# Tuning a nanobody against small ubiquitin-related modifier 1

The target, small ubiquitin-related modifier 1 from Euphyllophyta: MSAAGEEDKKPAGGEGGGAHINLKVKGQDGNEVFFRIKRSTQLKKLMNAYCDRQSVDMNAIAFLFDGRRLRGEQTPDELEMEDGDEIDAMLHQTGGCLPA

The starting nanobody: QVQLVESGGGVVQPGRSLRLSCAASGFTRPPSPMGWYRQAPGKQRELVARIEIKGRSTNYADSVKGRFTISRDNSKNTMYLQMNSLKPEDTAVYYCAAEQEISPDMYVGYWGQGTQVTVSS

A model of the two together, with the target as the first chain:
Amino acid sequence: MSAAGEEDKKPAGGEGGGAHINLKVKGQDGNEVFFRIKRSTQLKKLMNAYCDRQSVDMNAIAFLFDGRRLRGEQTPDELEMEDGDEIDAMLHQTGGCLPA
Amino acid sequence: QVQLVESGGGVVQPGRSLRLSCAASGFTRPPSPMGWYRQAPGKQRELVARIEIKGRSTNYADSVKGRFTISRDNSKNTMYLQMNSLKPEDTAVYYCAAEQEISPDMYVGYWGQGTQVTVSS
Repeated sequence: MSAAGEEDKKPAGGEGGGAHINLKVKGQDGNEVFFRIKRSTQLKKLMNAYCDRQSVDMNAIAFLFDGRRLRGEQTPDELEMEDGDEIDAMLHQTGGCLPA
Repeated sequence: QVQLVESGGGVVQPGRSLRLSCAASGFTRPPSPMGWYRQAPGKQRELVARIEIKGRSTNYADSVKGRFTISRDNSKNTMYLQMNSLKPEDTAVYYCAAEQEISPDMYVGYWGQGTQVTVSS
């Protein structure tokens, strides 16, 4: 993991660089999926896209930002996310079993 | 499945040229934007050049302006980087990148595996 430099510059992404930010979703296996998303977009869209690409159940994954669990209805604006920020995708629960 | 495959890297002397290719497959529509990034050992990955779907909008890093030209051929689903007047500081692994629009609000990004370019005498 390299935290240095990612937040220093905006990637030369598509239009509206001020309205979009780049987020990286990092799985426990080190796998990374990259998203460019408007600050007003609900994160469930990102979560769904991540789960589709990783072929994992949405219910089996917890998404964390700064150690805090994200909810789908939250937006990057509400969480004060910035360009280059990272979201951790972690196995949060076992399907059909009682939480430990 | 989406796949980006780079080719054309190699070892060349300063002042020479190389042409990189990035073959894109698995996209239901041509990806946009596409771009080339590079990463030298111990350095952060940096944008080299970026191009939109019709080739009408391009963007270059200051360090390569006038020497590198990005282009794309949508009929072949391939992007190119013509690298002229190569310098030792151009030595890096070059990565193809592409974005796919999920909605106007969100794009997902894809990376190739990289191709090594080494400029040395």

The site centres on target strand residues Phe34 to Lys38 and the neighbouring helix bearing Lys45, Leu46, Ala49 and Arg53. The binder's CDR3 loop pairs with that strand through backbone hydrogen bonds from Asp105, Tyr107 and Gly109. Numbering is sequential along each chain and follows no antibody scheme.

Nothing here is measured: all structures and effects on binding are a model's predictions. Each round alters the parent sequence, the best design up to that point.

## Round 1: P33E

What does glutamate do in place of this CDR1 proline? The predicted effect is positive, and P33E is kept. The binder shifts its pose, but neither residue holds a steady contact with the target, so the contacts leave the gain unexplained.

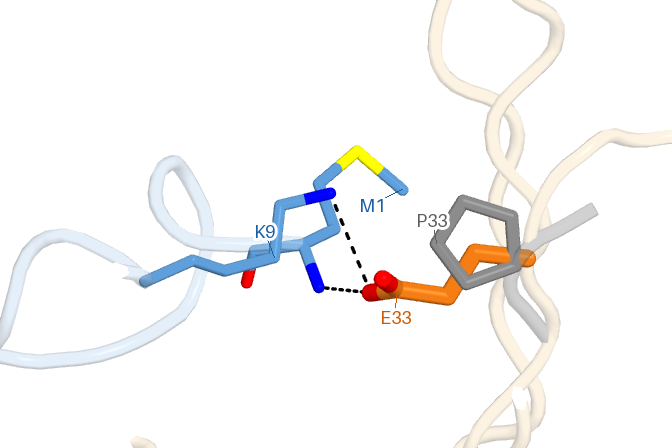
P33E, with the old binder overlaid on the new pose, shows the old side chain in gray, the new in orange and target Met1 and Lys9 in blue. Each close-up shows one of several predicted models, with close polar atoms joined by dashes; the text goes by what most predictions agree on, which may be fewer bonds.

## Round 2: E99F and V108L

How do phenylalanine and leucine fare in CDR3? Together they have a positive predicted effect, and both join the parent sequence.

Binder position 99 trades its salt bridge with target Arg36 for packing against it, while binder Glu33 takes over the charge pairing. Leu108, like valine, lies against target Phe35 and Arg53. In the shifted pose, binder Ile102 reaches Phe35, and binder Arg50 approaches the similarly charged Arg36. Fuller packing may explain the gain, though neither substitution can be credited alone.

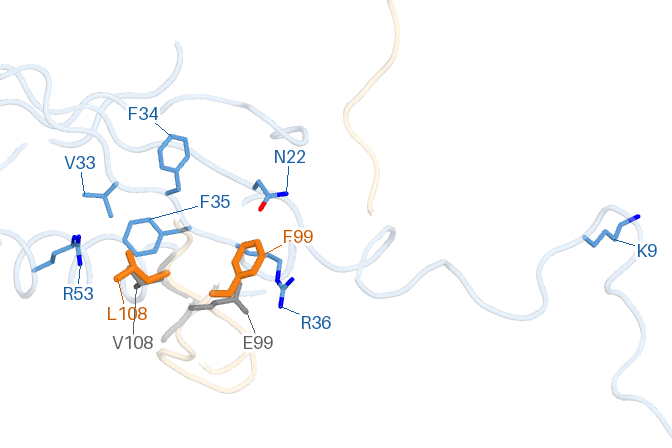
E99F and V108L are shown with target residues including Phe35, Arg36 and Arg53.

## Round 3: Y107F

Does the hydroxyl of binder Tyr107 matter? Removing it has a negative predicted effect, so tyrosine stays. Both rings rest on target Arg36 and the backbone hydrogen bond to it survives, leaving no evident cause in the contacts.

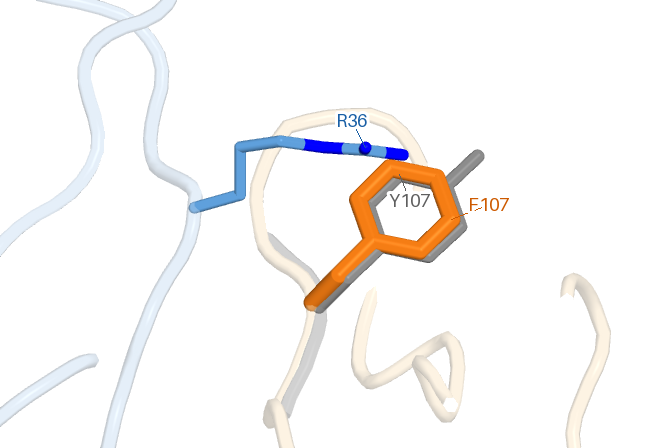
Y107F appears beside target Arg36.

## Round 4: M106S

What happens when serine replaces binder Met106? The predicted effect is strongly negative, and methionine remains.

Methionine nestles among target Phe35, Ile37, Lys45 and Leu46, between strand and helix, whereas serine reaches only Ile37. Binder Asp105 also loses its contact with target Thr41 and its salt bridge to Lys45. A short, polar side chain probably leaves this largely hydrophobic groove unfilled.

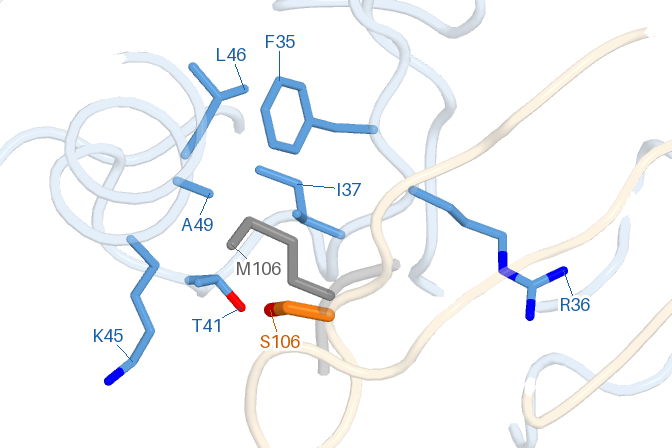
M106S is drawn among target residues including Phe35, Ile37, Lys45 and Leu46.

## Round 5: R50K and Y110A

What follows from lysine in CDR2 and alanine in CDR3? The pair is negative in predicted effect and is dropped.

Binder Lys50 avoids the like-charge approach to target Arg36, but Ala110 gives up tyrosine's hydrogen bond and packing with target Arg53. Binder Ile102 leaves target Phe35, while Pro104 gains a backbone hydrogen bond to target His20. The lost contacts plausibly outweigh any relief from repulsion.

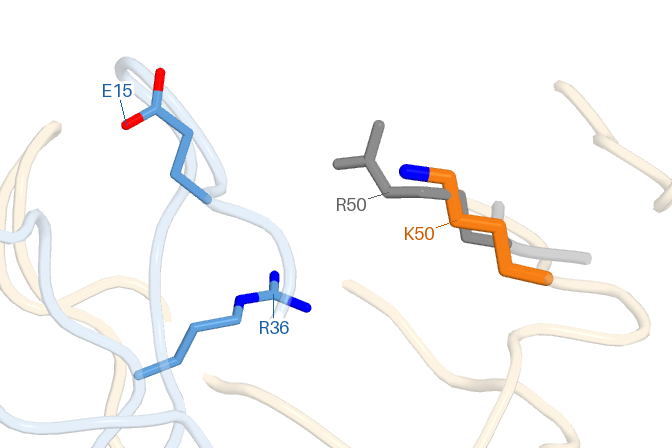
R50K is shown with target Glu15 and Arg36.

## Round 6: I102W and G109N

How does CDR3 respond to two larger residues? The predicted effect is negative, leaving the parent sequence unchanged.

Binder position 102 moves from target Phe35 to Ala49 and Asp52. Asn109 keeps the backbone bond to target Phe34, leans on that residue and hydrogen-bonds to target Asn22. However, the pose shifts, and binder Glu33, Arg50 and Phe99 all part from target Arg36. The new contacts may not repay the salt bridge and packing lost there.

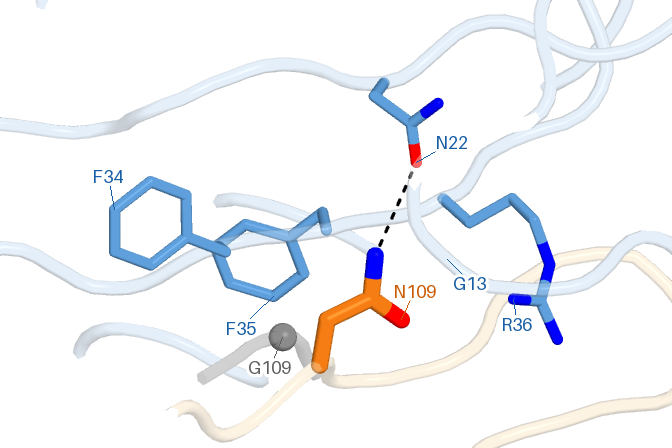
G109N appears with target residues including Asn22, Phe34 and Arg36.

## Round 7: S103A and Y107L

What if both of these hydroxyl-bearing residues become aliphatic? A strongly negative predicted effect rules the pair out.

Binder position 103 only grazes target Lys45 either way, and Leu107 retains tyrosine's contacts with target Arg36. The visible loss is at binder Asp105, which gives up its backbone bond to target Lys38 and its contact with Thr41. Strand pairing may be loosening, but the responsible substitution is not isolated.

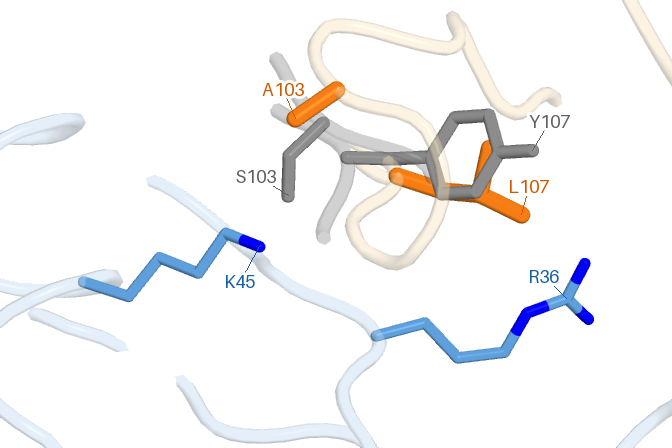
S103A and Y107L are drawn with target Arg36 and Lys45.

## Round 8: K54R and L108Y

What do arginine in CDR2 and tyrosine in CDR3 bring? Their predicted effect is positive, and both are carried forward.

Binder Tyr108 keeps leucine's contacts with target Phe35 and Arg53, adds Val33 and Ala49, and hydrogen-bonds to the Ala49 backbone. A ring with a polar tip seems well suited to spanning strand and helix. Binder position 54 has no lasting contact before or after, so Tyr108 is the likelier contributor, though it is not tested alone.

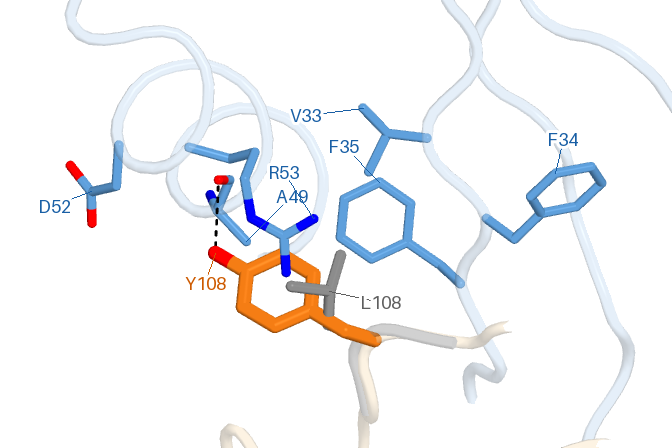
L108Y is shown with target residues including Val33, Phe35, Ala49 and Arg53.

## Round 9: R29S

Does serine in place of binder Arg29 change anything? The predicted effect is about neutral, and arginine stays. Neither side chain engages the target steadily from this CDR1 position.

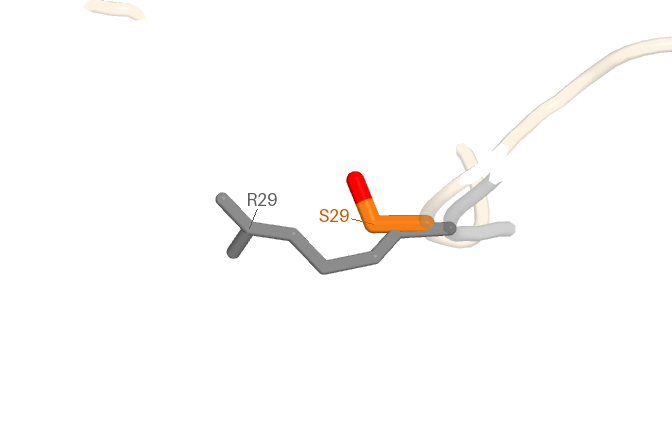
R29S is shown with the old binder overlaid on the new pose and no target residue near enough to draw.

## Round 10: Y110V

How does valine compare with binder Tyr110? Its predicted effect is negative, so tyrosine is retained. The hydrogen bond to target Arg53 disappears and no steady contact replaces it. This suggests that losing tyrosine also contributes to the result of round 5.

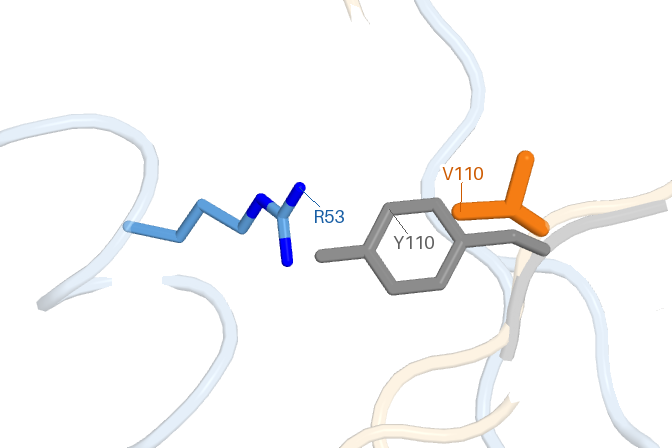
Y110V appears beside target Arg53.

## Round 11: R50W and N59S

What comes of tryptophan and serine in CDR2? The pair is roughly neutral in predicted effect and is not adopted. Binder Trp50 replaces a like-charge approach to target Arg36 with packing, while position 59 still lacks a steady contact. That repulsion may therefore cost little.

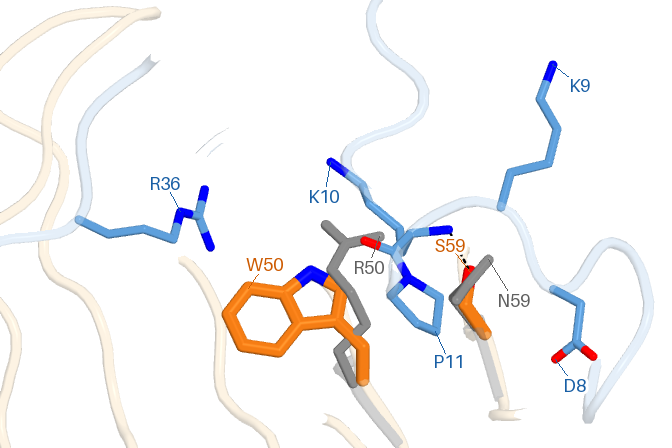
R50W and N59S, with the old binder overlaid on the new pose, are drawn with target Asp8 to Pro11 and Arg36.

## Round 12: M106Q and Y108E

How do glutamine and glutamate fare between the target's strand and helix? The predicted effect is strongly negative, and neither is kept.

Binder Gln106 hydrogen-bonds to the backbone of target Lys45 and Leu46, and Glu108 forms a salt bridge with target Arg53. Yet both lose target Phe35, and position 108 also loses Ala49. As the pose shifts, binder Pro104 gains a backbone bond to Lys45, but Asp105 loses its bonds to target Lys38 and Lys45 and its contact with Thr41. Polar bonds appear to be poor compensation for hydrophobic packing here.

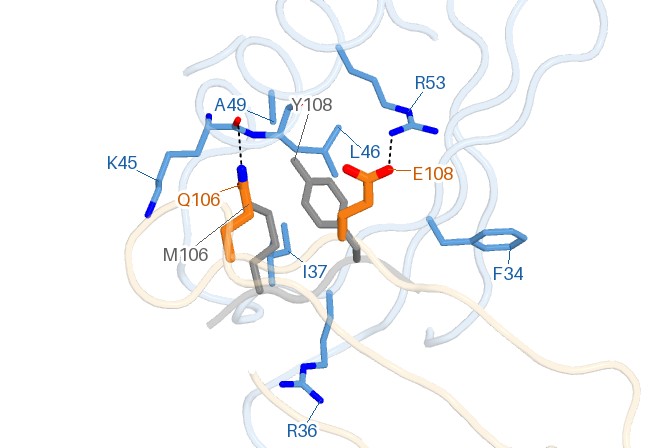
M106Q and Y108E are shown with target residues including Lys45, Leu46, Ala49 and Arg53.

## Round 13: F99Y and Y108E

What if Y108E is paired with F99Y instead? This combination also has a strongly negative predicted effect and is discarded.

Binder Tyr99 stays against target Arg36 and adds a hydrogen bond to Asn22. Glu108 pairs with target Arg53 and still touches Phe35, but loses Ala49. The pose shifts, and binder Ile102 leaves Phe35. Glutamate is the shared suspect in both rounds, perhaps because partly burying its charge is costly.

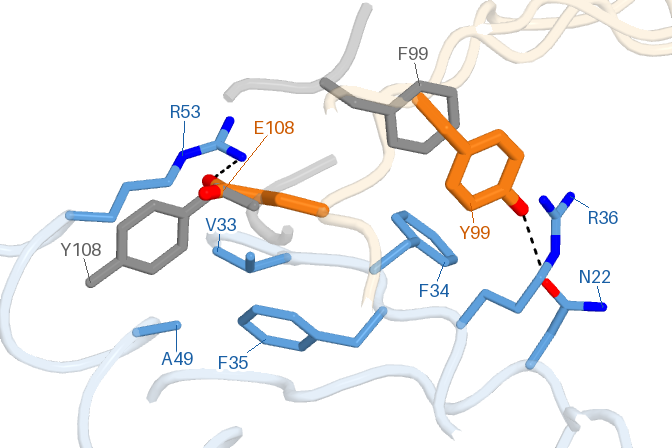
F99Y and Y108E appear with target residues including Asn22, Arg36, Ala49 and Arg53.

## Round 14: Y107D and Y110R

What happens when two CDR3 tyrosines become charged residues? The predicted effect is negative, so both tyrosines remain.

In a shifted pose, binder Asp107 keeps the contacts with target Arg36 and adds a salt bridge. Arg110 loses the hydrogen bond to target Arg53 and merely brushes target Glu32. That loss fits round 10, although removing the ring at position 107 may also matter.

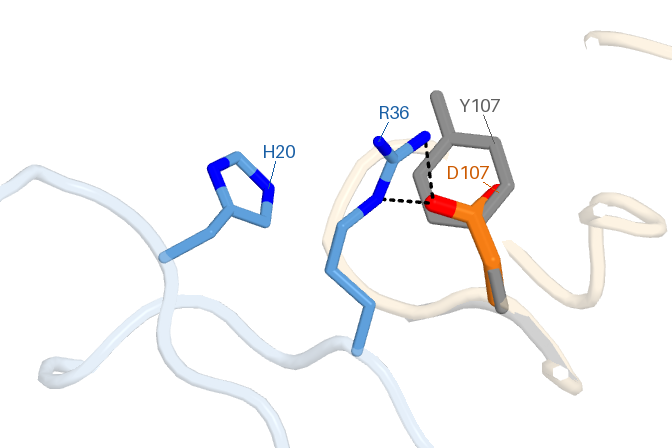
Y107D is drawn with target His20 and Arg36.

## Round 15: P104S and Y107W

How does the loop take serine and tryptophan? The predicted effect is close to neutral, and the parent sequence stands.

Binder Ser104 loses proline's faint contact with target His20, while Trp107 reaches His20 and preserves the contacts with target Arg36. Framework Leu47 also meets target Glu15. A larger ring seems tolerated, unless the substitutions offset each other.

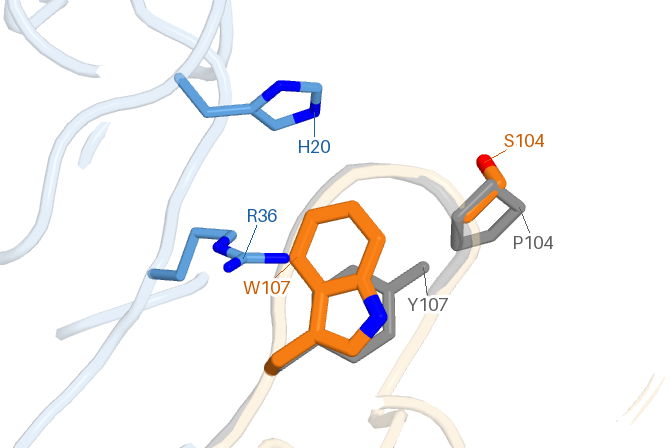
P104S and Y107W are shown with target His20 and Arg36.

## Round 16: I102M and Y108W

What do methionine and tryptophan do here? Their predicted effect is essentially neutral, and neither is adopted.

Binder position 102 exchanges target Phe35 for Ala49. Trp108 covers the same target residues as tyrosine without the hydrogen bond to Ala49, suggesting that aromatic coverage matters more than that bond.

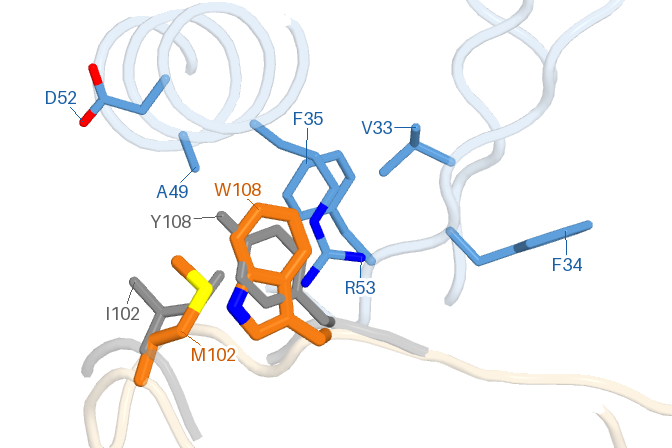
I102M and Y108W appear with target residues including Val33, Phe35, Ala49 and Arg53.

## The resulting design

The best design carries P33E, K54R, E99F and V108Y, the last by way of leucine. Relative to the start, their combined predicted effect is strongly positive, and the interface is modelled with confidence.

Its sequence: QVQLVESGGGVVQPGRSLRLSCAASGFTRPPSEMGWYRQAPGKQRELVARIEIRGRSTNYADSVKGRFTISRDNSKNTMYLQMNSLKPEDTAVYYCAAFQEISPDMYYGYWGQGTQVTVSS

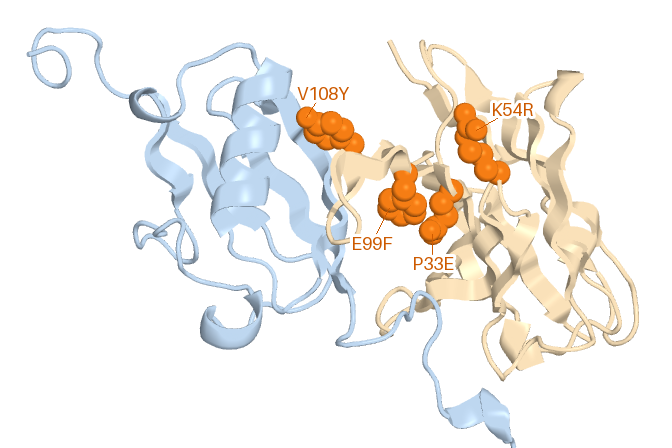
The whole complex shows the target in pale blue, the binder in pale orange and the side chains that differ from the start as orange spheres.

## What this target wants from a binder

The predictions favor a CDR3 that pairs with the target strand through the backbones of binder positions 105, 107 and 109, with Asp105 also forming a salt bridge to target Lys45. Between strand and helix, they favor a long hydrophobic side chain like methionine at binder position 106 and a large aromatic one at 108. Binder Tyr110 supplies a hydrogen bond to target Arg53.

Around target Arg36, the favored binder combines Glu33, Phe99 and tyrosine, or possibly tryptophan, at 107. Binder positions 29, 50 and 59 appear more forgiving.

The predictions argue against serine or glutamine at binder position 106, glutamate at 108, phenylalanine at 107 and small aliphatic residues at 110. Extra hydrogen bonds or salt bridges are not expected to help when they come at the expense of packing or strand pairing.